Sequence changes in a minibinder against an Arthrobacter SH3 domain-containing protein

The target is the histone acetyltransferase Rv0428c-like SH3 domain-containing protein from Arthrobacter.

Target sequence: MTSLYDGGVSFSTLRGVPLLLSAPLGTRVVVRFRLDDGALSDALGELTARDDVAVVSPRIVVTGRSGEISIPLDRVTLAKPVPPPPARRAPRF

Starting binder sequence: MSREEIIRRFRENGFDVGEIDEARGLFYVYGDEDVVSVYLDDGEALFLLELEDEVITVMAGYEEEIEEALEEFLRRIERYRRRRQ

A model of the two together, with the target as the first chain:
Amino acid sequence: MTSLYDGGVSFSTLRGVPLLLSAPLGTRVVVRFRLDDGALSDALGELTARDDVAVVSPRIVVTGRSGEISIPLDRVTLAKPVPPPPARRAPRF
Amino acid sequence: MSREEIIRRFRENGFDVGEIDEARGLFYVYGDEDVVSVYLDDGEALFLLELEDEVITVMAGYEEEIEEALEEFLRRIERYRRRRQ
Repeated sequence: MTSLYDGGVSFSTLRGVPLLLSAPLGTRVVVRFRLDDGALSDALGELTARDDVAVVSPRIVVTGRSGEISIPLDRVTLAKPVPPPPARRAPRF
Repeated sequence: MSREEIIRRFRENGFDVGEIDEARGLFYVYGDEDVVSVYLDDGEALFLLELEDEVITVMAGYEEEIEEALEEFLRRIERYRRRRQ
């Protein structure tokens, strides 16, 4: 890749598997994926690892509050970058 | 359903609109103790709320699903709030 921000494509507009393959590690993401029984599950956290796509059944790792979850890329149905939300207001009551 | 209509629906449910990030198709709405992220792009929507003990997500894959997704998201928030009372 000749640059990290190439061809008019910005990190903030990527989604899905292309996002997971190209985003810097540490990027906060939500990933929806299909479990073995066909149910959908969501993982929210930082993208902390990804396999080379040349390996058999490449996976990515999302690290969140409950620990690490490894997700096969071919099970992903949605992925979006999700920056940390703004700080919540303190309750006034 | 447009962004303005979504914002109106959140206001009816006790949220205020916050920052809008047009480049990401993202805006925030604020409740008393919580912040909702709303992504709207190209007929898709994602409604996301991160709570201390739970993450609530609802998605719409195309434009015609957005209103139903918003209503389901609001129902899940209300159910969560009632469990805490």

All structures and effects described here are computed predictions that have not been verified by measurement.

Variant 1. The starting binder, the first parent sequence, receives A23Q and T57V. Loop residue A23 grazes target S12 and T13, and T57 in strand 5 hydrogen-bonds to target D42. Predicted binding is unchanged, and the parent sequence stays. Q23 makes no stable contact, while V57 rests against target D42, perhaps offsetting the lost hydrogen bond.

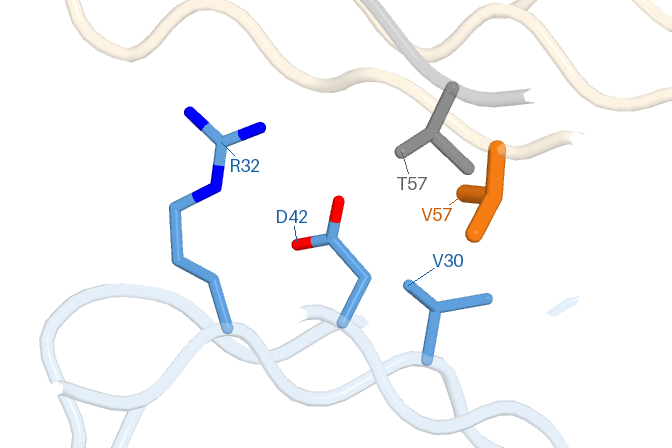
Binder change T57V, with the old side chain gray, the new one orange, and target V30, R32 and D42 blue. Throughout, dashed lines are the polar contacts of just the one model drawn; some don't hold up in repeat predictions, and the text doesn't count them.

Variant 2. Y28A and Y30K alter strand 2, where Y28 lies against target P86 and Y30 brushes target P86 and A87. E52W replaces a loop residue with a backbone hydrogen bond to target R65. The variant ranks lower and is dropped. No reliable pose emerges, so lost tyrosine-proline packing is only one possible cause.

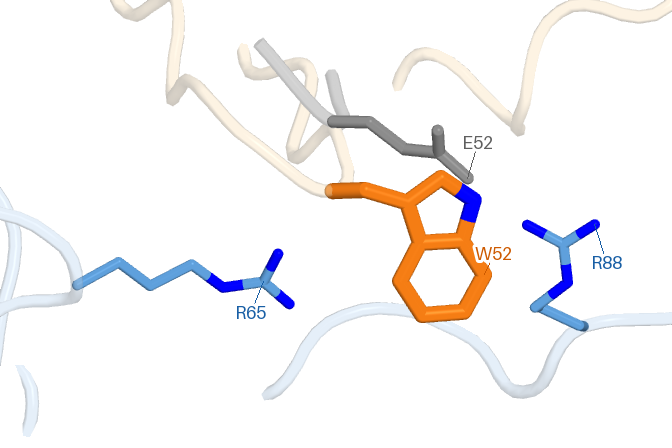
E52W with target R65 and R88.

Variant 3. V35M changes a strand 3 contact with target P85, and L51D a loop residue with a backbone bond to target R65. The pair is predicted to be neutral and is not kept. M35 meets target P86, and D51 preserves the bond, plausibly because it needs no particular side chain.

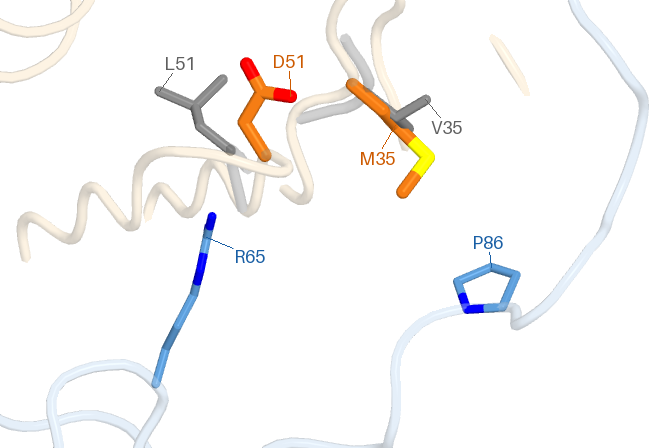
V35M and L51D with target R65 and P86.

Variant 4. R24N and L51W alter loops, where R24 grazes target S12 and P83 and L51 bonds to target R65. The ranking holds level, so the parent sequence stays. N24 has no lasting contact, but W51 keeps the backbone bond, which may explain the tolerance.

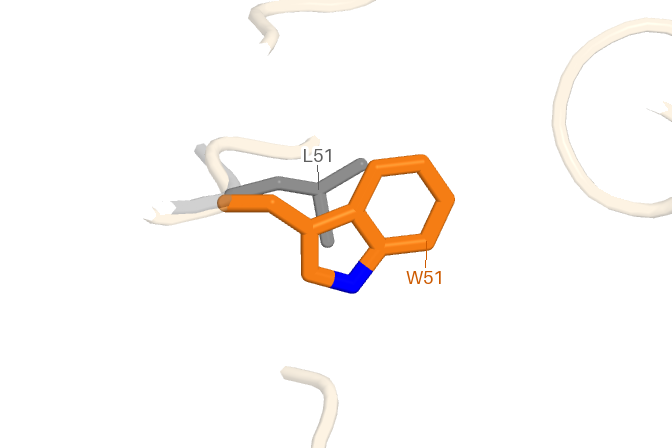
L51W, with no target residue near enough to draw.

Variant 5. L48K replaces a strand 4 leucine resting on target V82, and D53S a loop residue skimming target R65. Predicted affinity falls, and both are discarded. The binder cannot be placed confidently, possibly because lysine brings charge into a nonpolar contact.

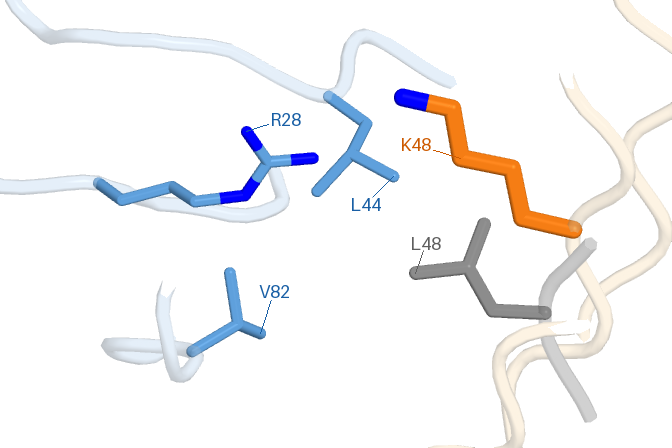
L48K with target R28, L44 and V82.

Variant 6. A23Q joins Y39I in strand 3 and E44Y in strand 4. A23 grazes target S12 and T13, Y39 contacts target V82, and E44 forms a salt bridge with target R15. Predicted binding is unchanged, and none is kept. I39 still meets target V82, while Y44 lies against target L78 and K80, perhaps compensating for the bridge.

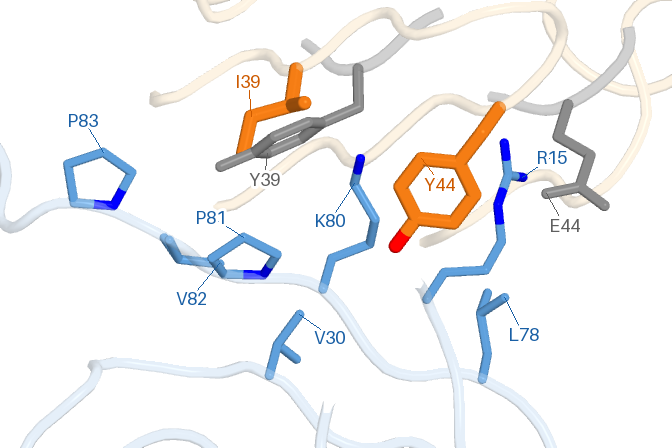
E44Y and Y39I with target R15, L78, K80 and V82.

Variant 7. E50W, T57S and M59D span strands 4 and 5. E50 pairs with target R28 and touches target L44, T57 bonds to target D42, and M59 covers target R32 and L78. The set is predicted to be deleterious and is dropped. No dependable complex results, and losing either the salt bridge or the methionine packing could be responsible.

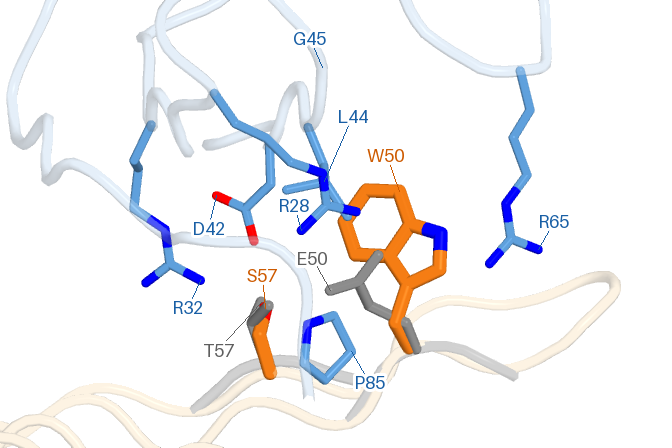
E50W and T57S with target R28, R32, D42 and L44.

Variant 8. Y28N removes the ring lying on target P86, and L51W alters the residue bonded to target R65. The variant ranks alongside the parent sequence, which stays. N28 still meets target P86 and W51 leans on target R88, suggesting that position 28 need not be aromatic.

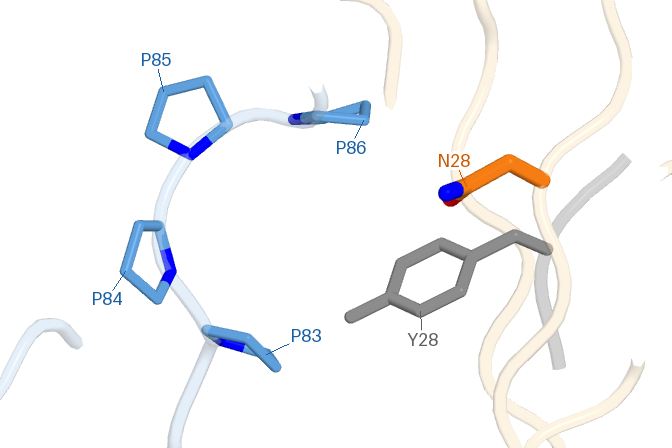
Y28N with target prolines P83 to P86.

Variant 9. S37Q lengthens a strand 3 residue with no stable target contact, and T57I removes the hydroxyl from the residue bonded to target D42. Predicted binding is improved, and this becomes the parent sequence. Q37 hydrogen-bonds to the backbone of target P83 and touches target P85, while I57 sits against target V30 and D42. Longer reach and added nonpolar surface may both contribute.

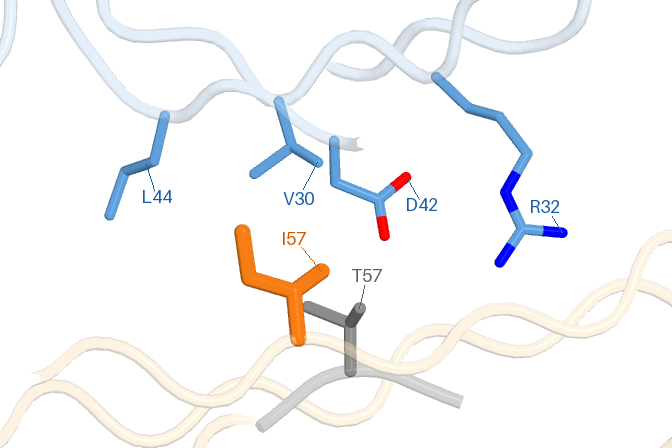
T57I with target V30, R32, D42 and L44.

Variant 10. Y39H, E44M and D53W come together. In the parent sequence, Y39 contacts target V82 and P83, E44 pairs with target R15 and K80, and D53 skims target R65. Predicted affinity rises sharply, and all three carry forward. H39 hydrogen-bonds to target K80 and retains target V82, M44 lies along target L78 and K80, and W53 remains peripheral. Binder R24 and D41 gain backbone bonds to target K80 and R15, respectively. A closer fit around the lysine is a likely reason, although no change is isolated.

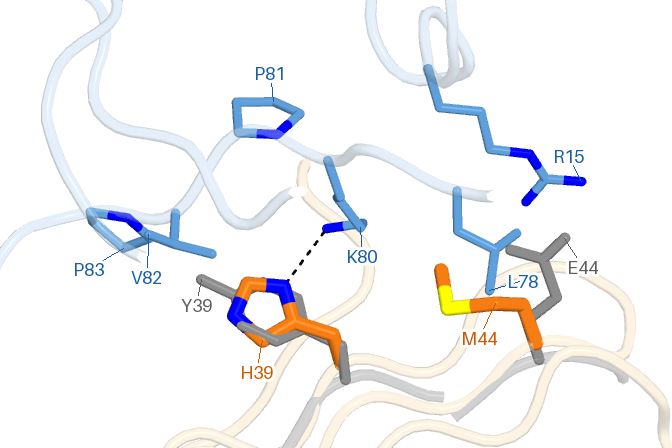
Y39H and E44M with target R15, L78, K80 and V82.

Variant 11. L51D accompanies G61A, in loops where L51 bonds to target R65 and G61 brushes target L78. The variant ranks far lower and is rejected. The binder shifts, D51 loses its bond, and A61 grazes target R32. Because L51D is tolerated in variant 3, suspicion falls on G61A, which may restrict the loop.

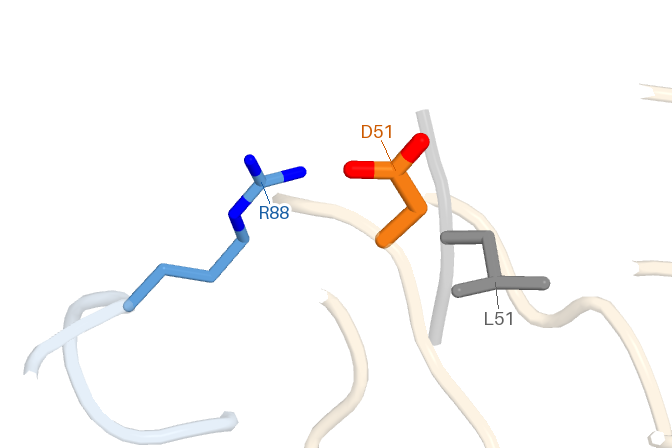
L51D with target R88.

Variant 12. D41E lengthens a strand 3 residue holding target R15 by a salt bridge and a backbone bond. E68D alters a helix 2 residue without stable target contact. Predicted binding is reduced, and neither is kept. E41 only skims target R15 and K80, and binder R24 loses its bond to target K80, suggesting a poorer fit in this setting.

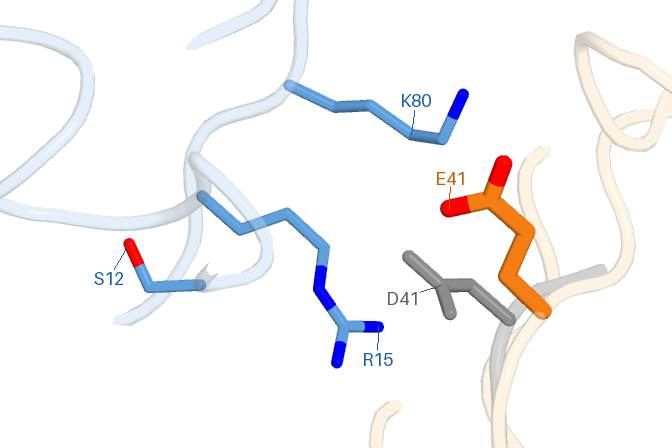
D41E with target S12, R15 and K80.

Variant 13. D41E, G61A and E68D are combined. D41 holds target R15, G61 brushes target L78, and E68 has no steady target partner. Predicted affinity falls steeply, and the parent sequence stays. E41 pairs with target K80 in a shifted pose, while A61 and D68 make no stable contact. Only G61A separates this from variant 12, implicating it in the larger loss.

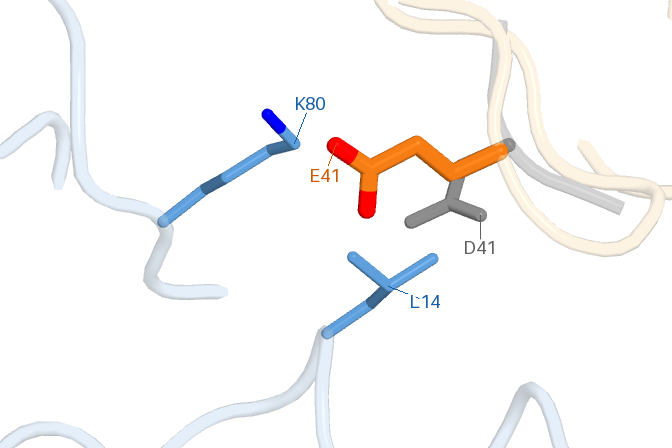
D41E with target L14 and K80.

Variant 14. D41E and G61A again alter the residues beside target R15 and L78, now with binder E68 intact. The pair is predicted to diminish binding greatly and is dropped. E41 merely rests on target K80, A61 lacks steady contact, and binder M59 loses a backbone bond to target R32. The alanine may disturb the adjoining strand.

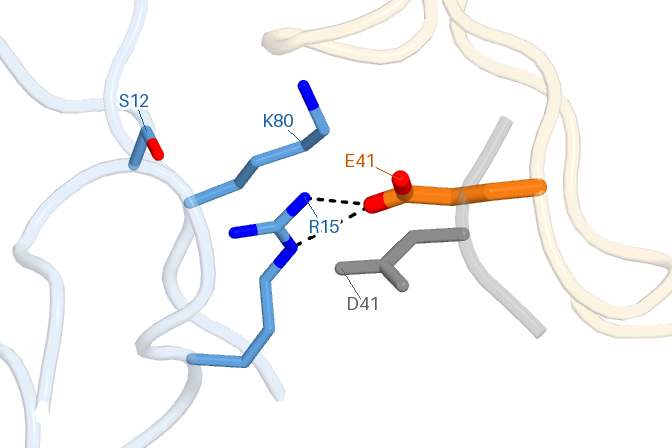
D41E with target S12, R15 and K80.

Variant 15. E50D shortens the glutamate that pairs with target R28 and touches target L44 and P85, while L51R replaces its neighbor, bonded to target R65. Predicted binding is greatly reduced, and both are discarded. No reliable pose is found. Since position 51 accepts other residues, the shorter reach of aspartate is a plausible cause, though the added arginine could also repel target arginines.

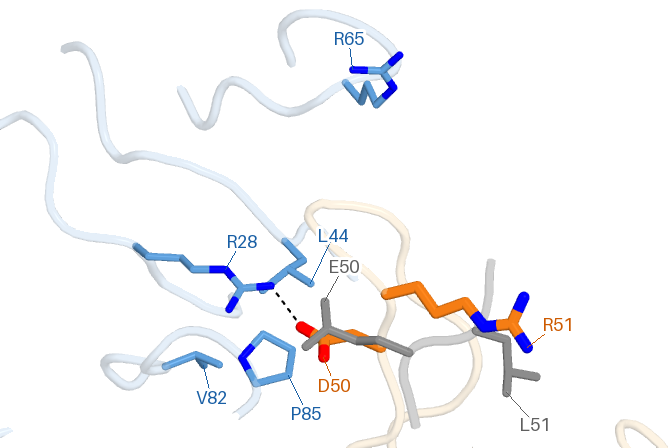
E50D and L51R with target R28, L44, R65 and P85.

Variant 16. V29L changes a strand 2 residue without stable target contact, and L51D the residue bonded to target R65. The variant ranks lower and is not kept. L29 gains no contact and D51 keeps the bond. Binder E50 gains a salt bridge to target R65, while binder L48 loses target V82. These contacts do not clearly explain the decline.

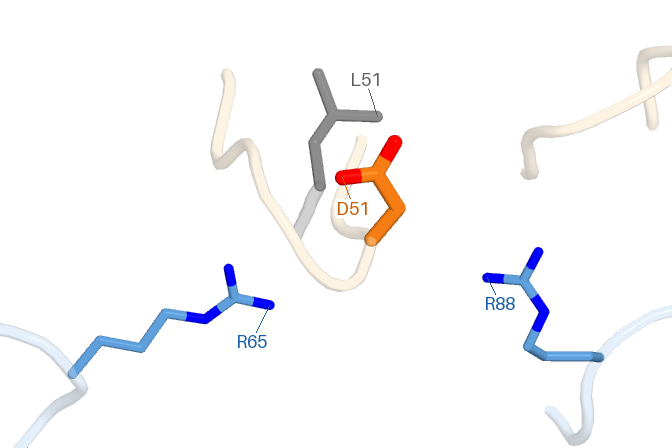
L51D with target R65 and R88.

Variant 17. D41E alters the partner of target R15, and V55A trims a strand 5 contact with target L44 and R65. The changes are predicted to be deleterious and are dropped. The binder shifts, with E41 bridging to target K80 and A55 disengaged. Lost valine packing may permit the movement.

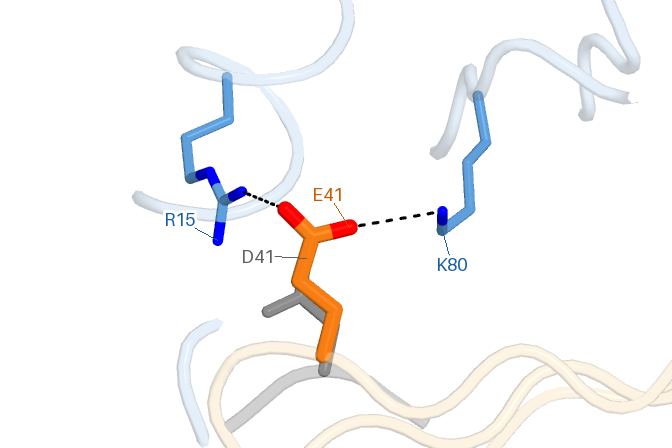
D41E with target R15 and K80.

Variant 18. D41E alters the partner of target R15, and L46A trims a strand 4 contact with target V30. The pair is predicted to boost binding and enters the parent sequence. E41 forms salt bridges with both target R15 and K80. A46 makes no stable contact, but binder M59 now reaches target V30 and D42, and binder G25 gains a backbone bond to target K80. Every other variant with D41E ranks lower, so the smaller residue at 46 may let the sheet settle where glutamate fits.

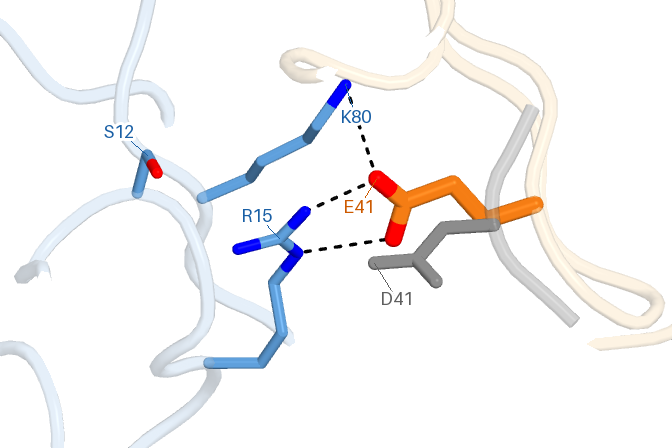
D41E with target S12, R15 and K80.

Variant 19. L48S and I57N put polar groups where L48 meets target V82 and I57 meets target D42 and L44. Predicted affinity falls sharply, and the parent sequence stays. No confident placement remains, probably because two nonpolar contacts are removed at once.

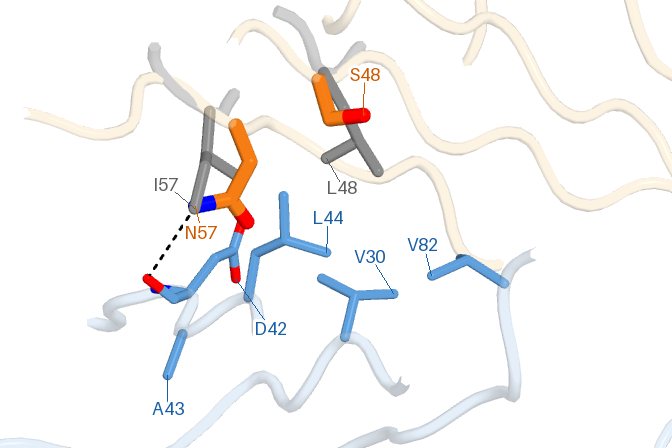
I57N and L48S with target V30, D42, L44 and V82.

The best design is variant 18, which carries S37Q, Y39H, D41E, E44M, L46A, D53W and T57I and ranks far higher than the start.

Final binder sequence: MSREEIIRRFRENGFDVGEIDEARGLFYVYGDEDVVQVHLEDGMAAFLLELEWEVIIVMAGYEEEIEEALEEFLRRIERYRRRRQ

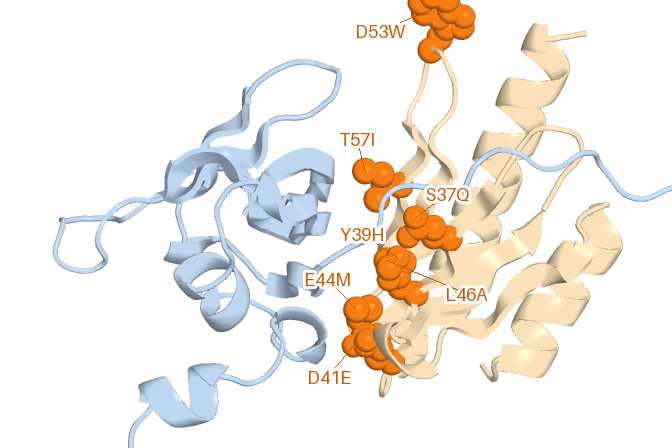
The final complex, with the target pale blue, the binder pale orange and side chains that differ from the start as orange spheres.

The predictions favor a binder sheet with a nonpolar center: L48 on target V82, I57 on target D42 and L44, and M59 across target V30, R32, D42 and L78. Around target K80 they favor a hydrogen-bonding H39, a flexible nonpolar M44 and an acid at 41 that reaches target R15, with glutamate preferred only alongside A46. Binder Q37 supplies a long amide for the backbone of the target's proline-rich loop, and binder E50 a long acid for target R28. Binder position 51 contributes mainly through its backbone. The predictions disfavor alanine in place of binder G61 and, on the evidence of combined changes only, polar or charged residues at 48, aspartate at 59 and replacement of E50.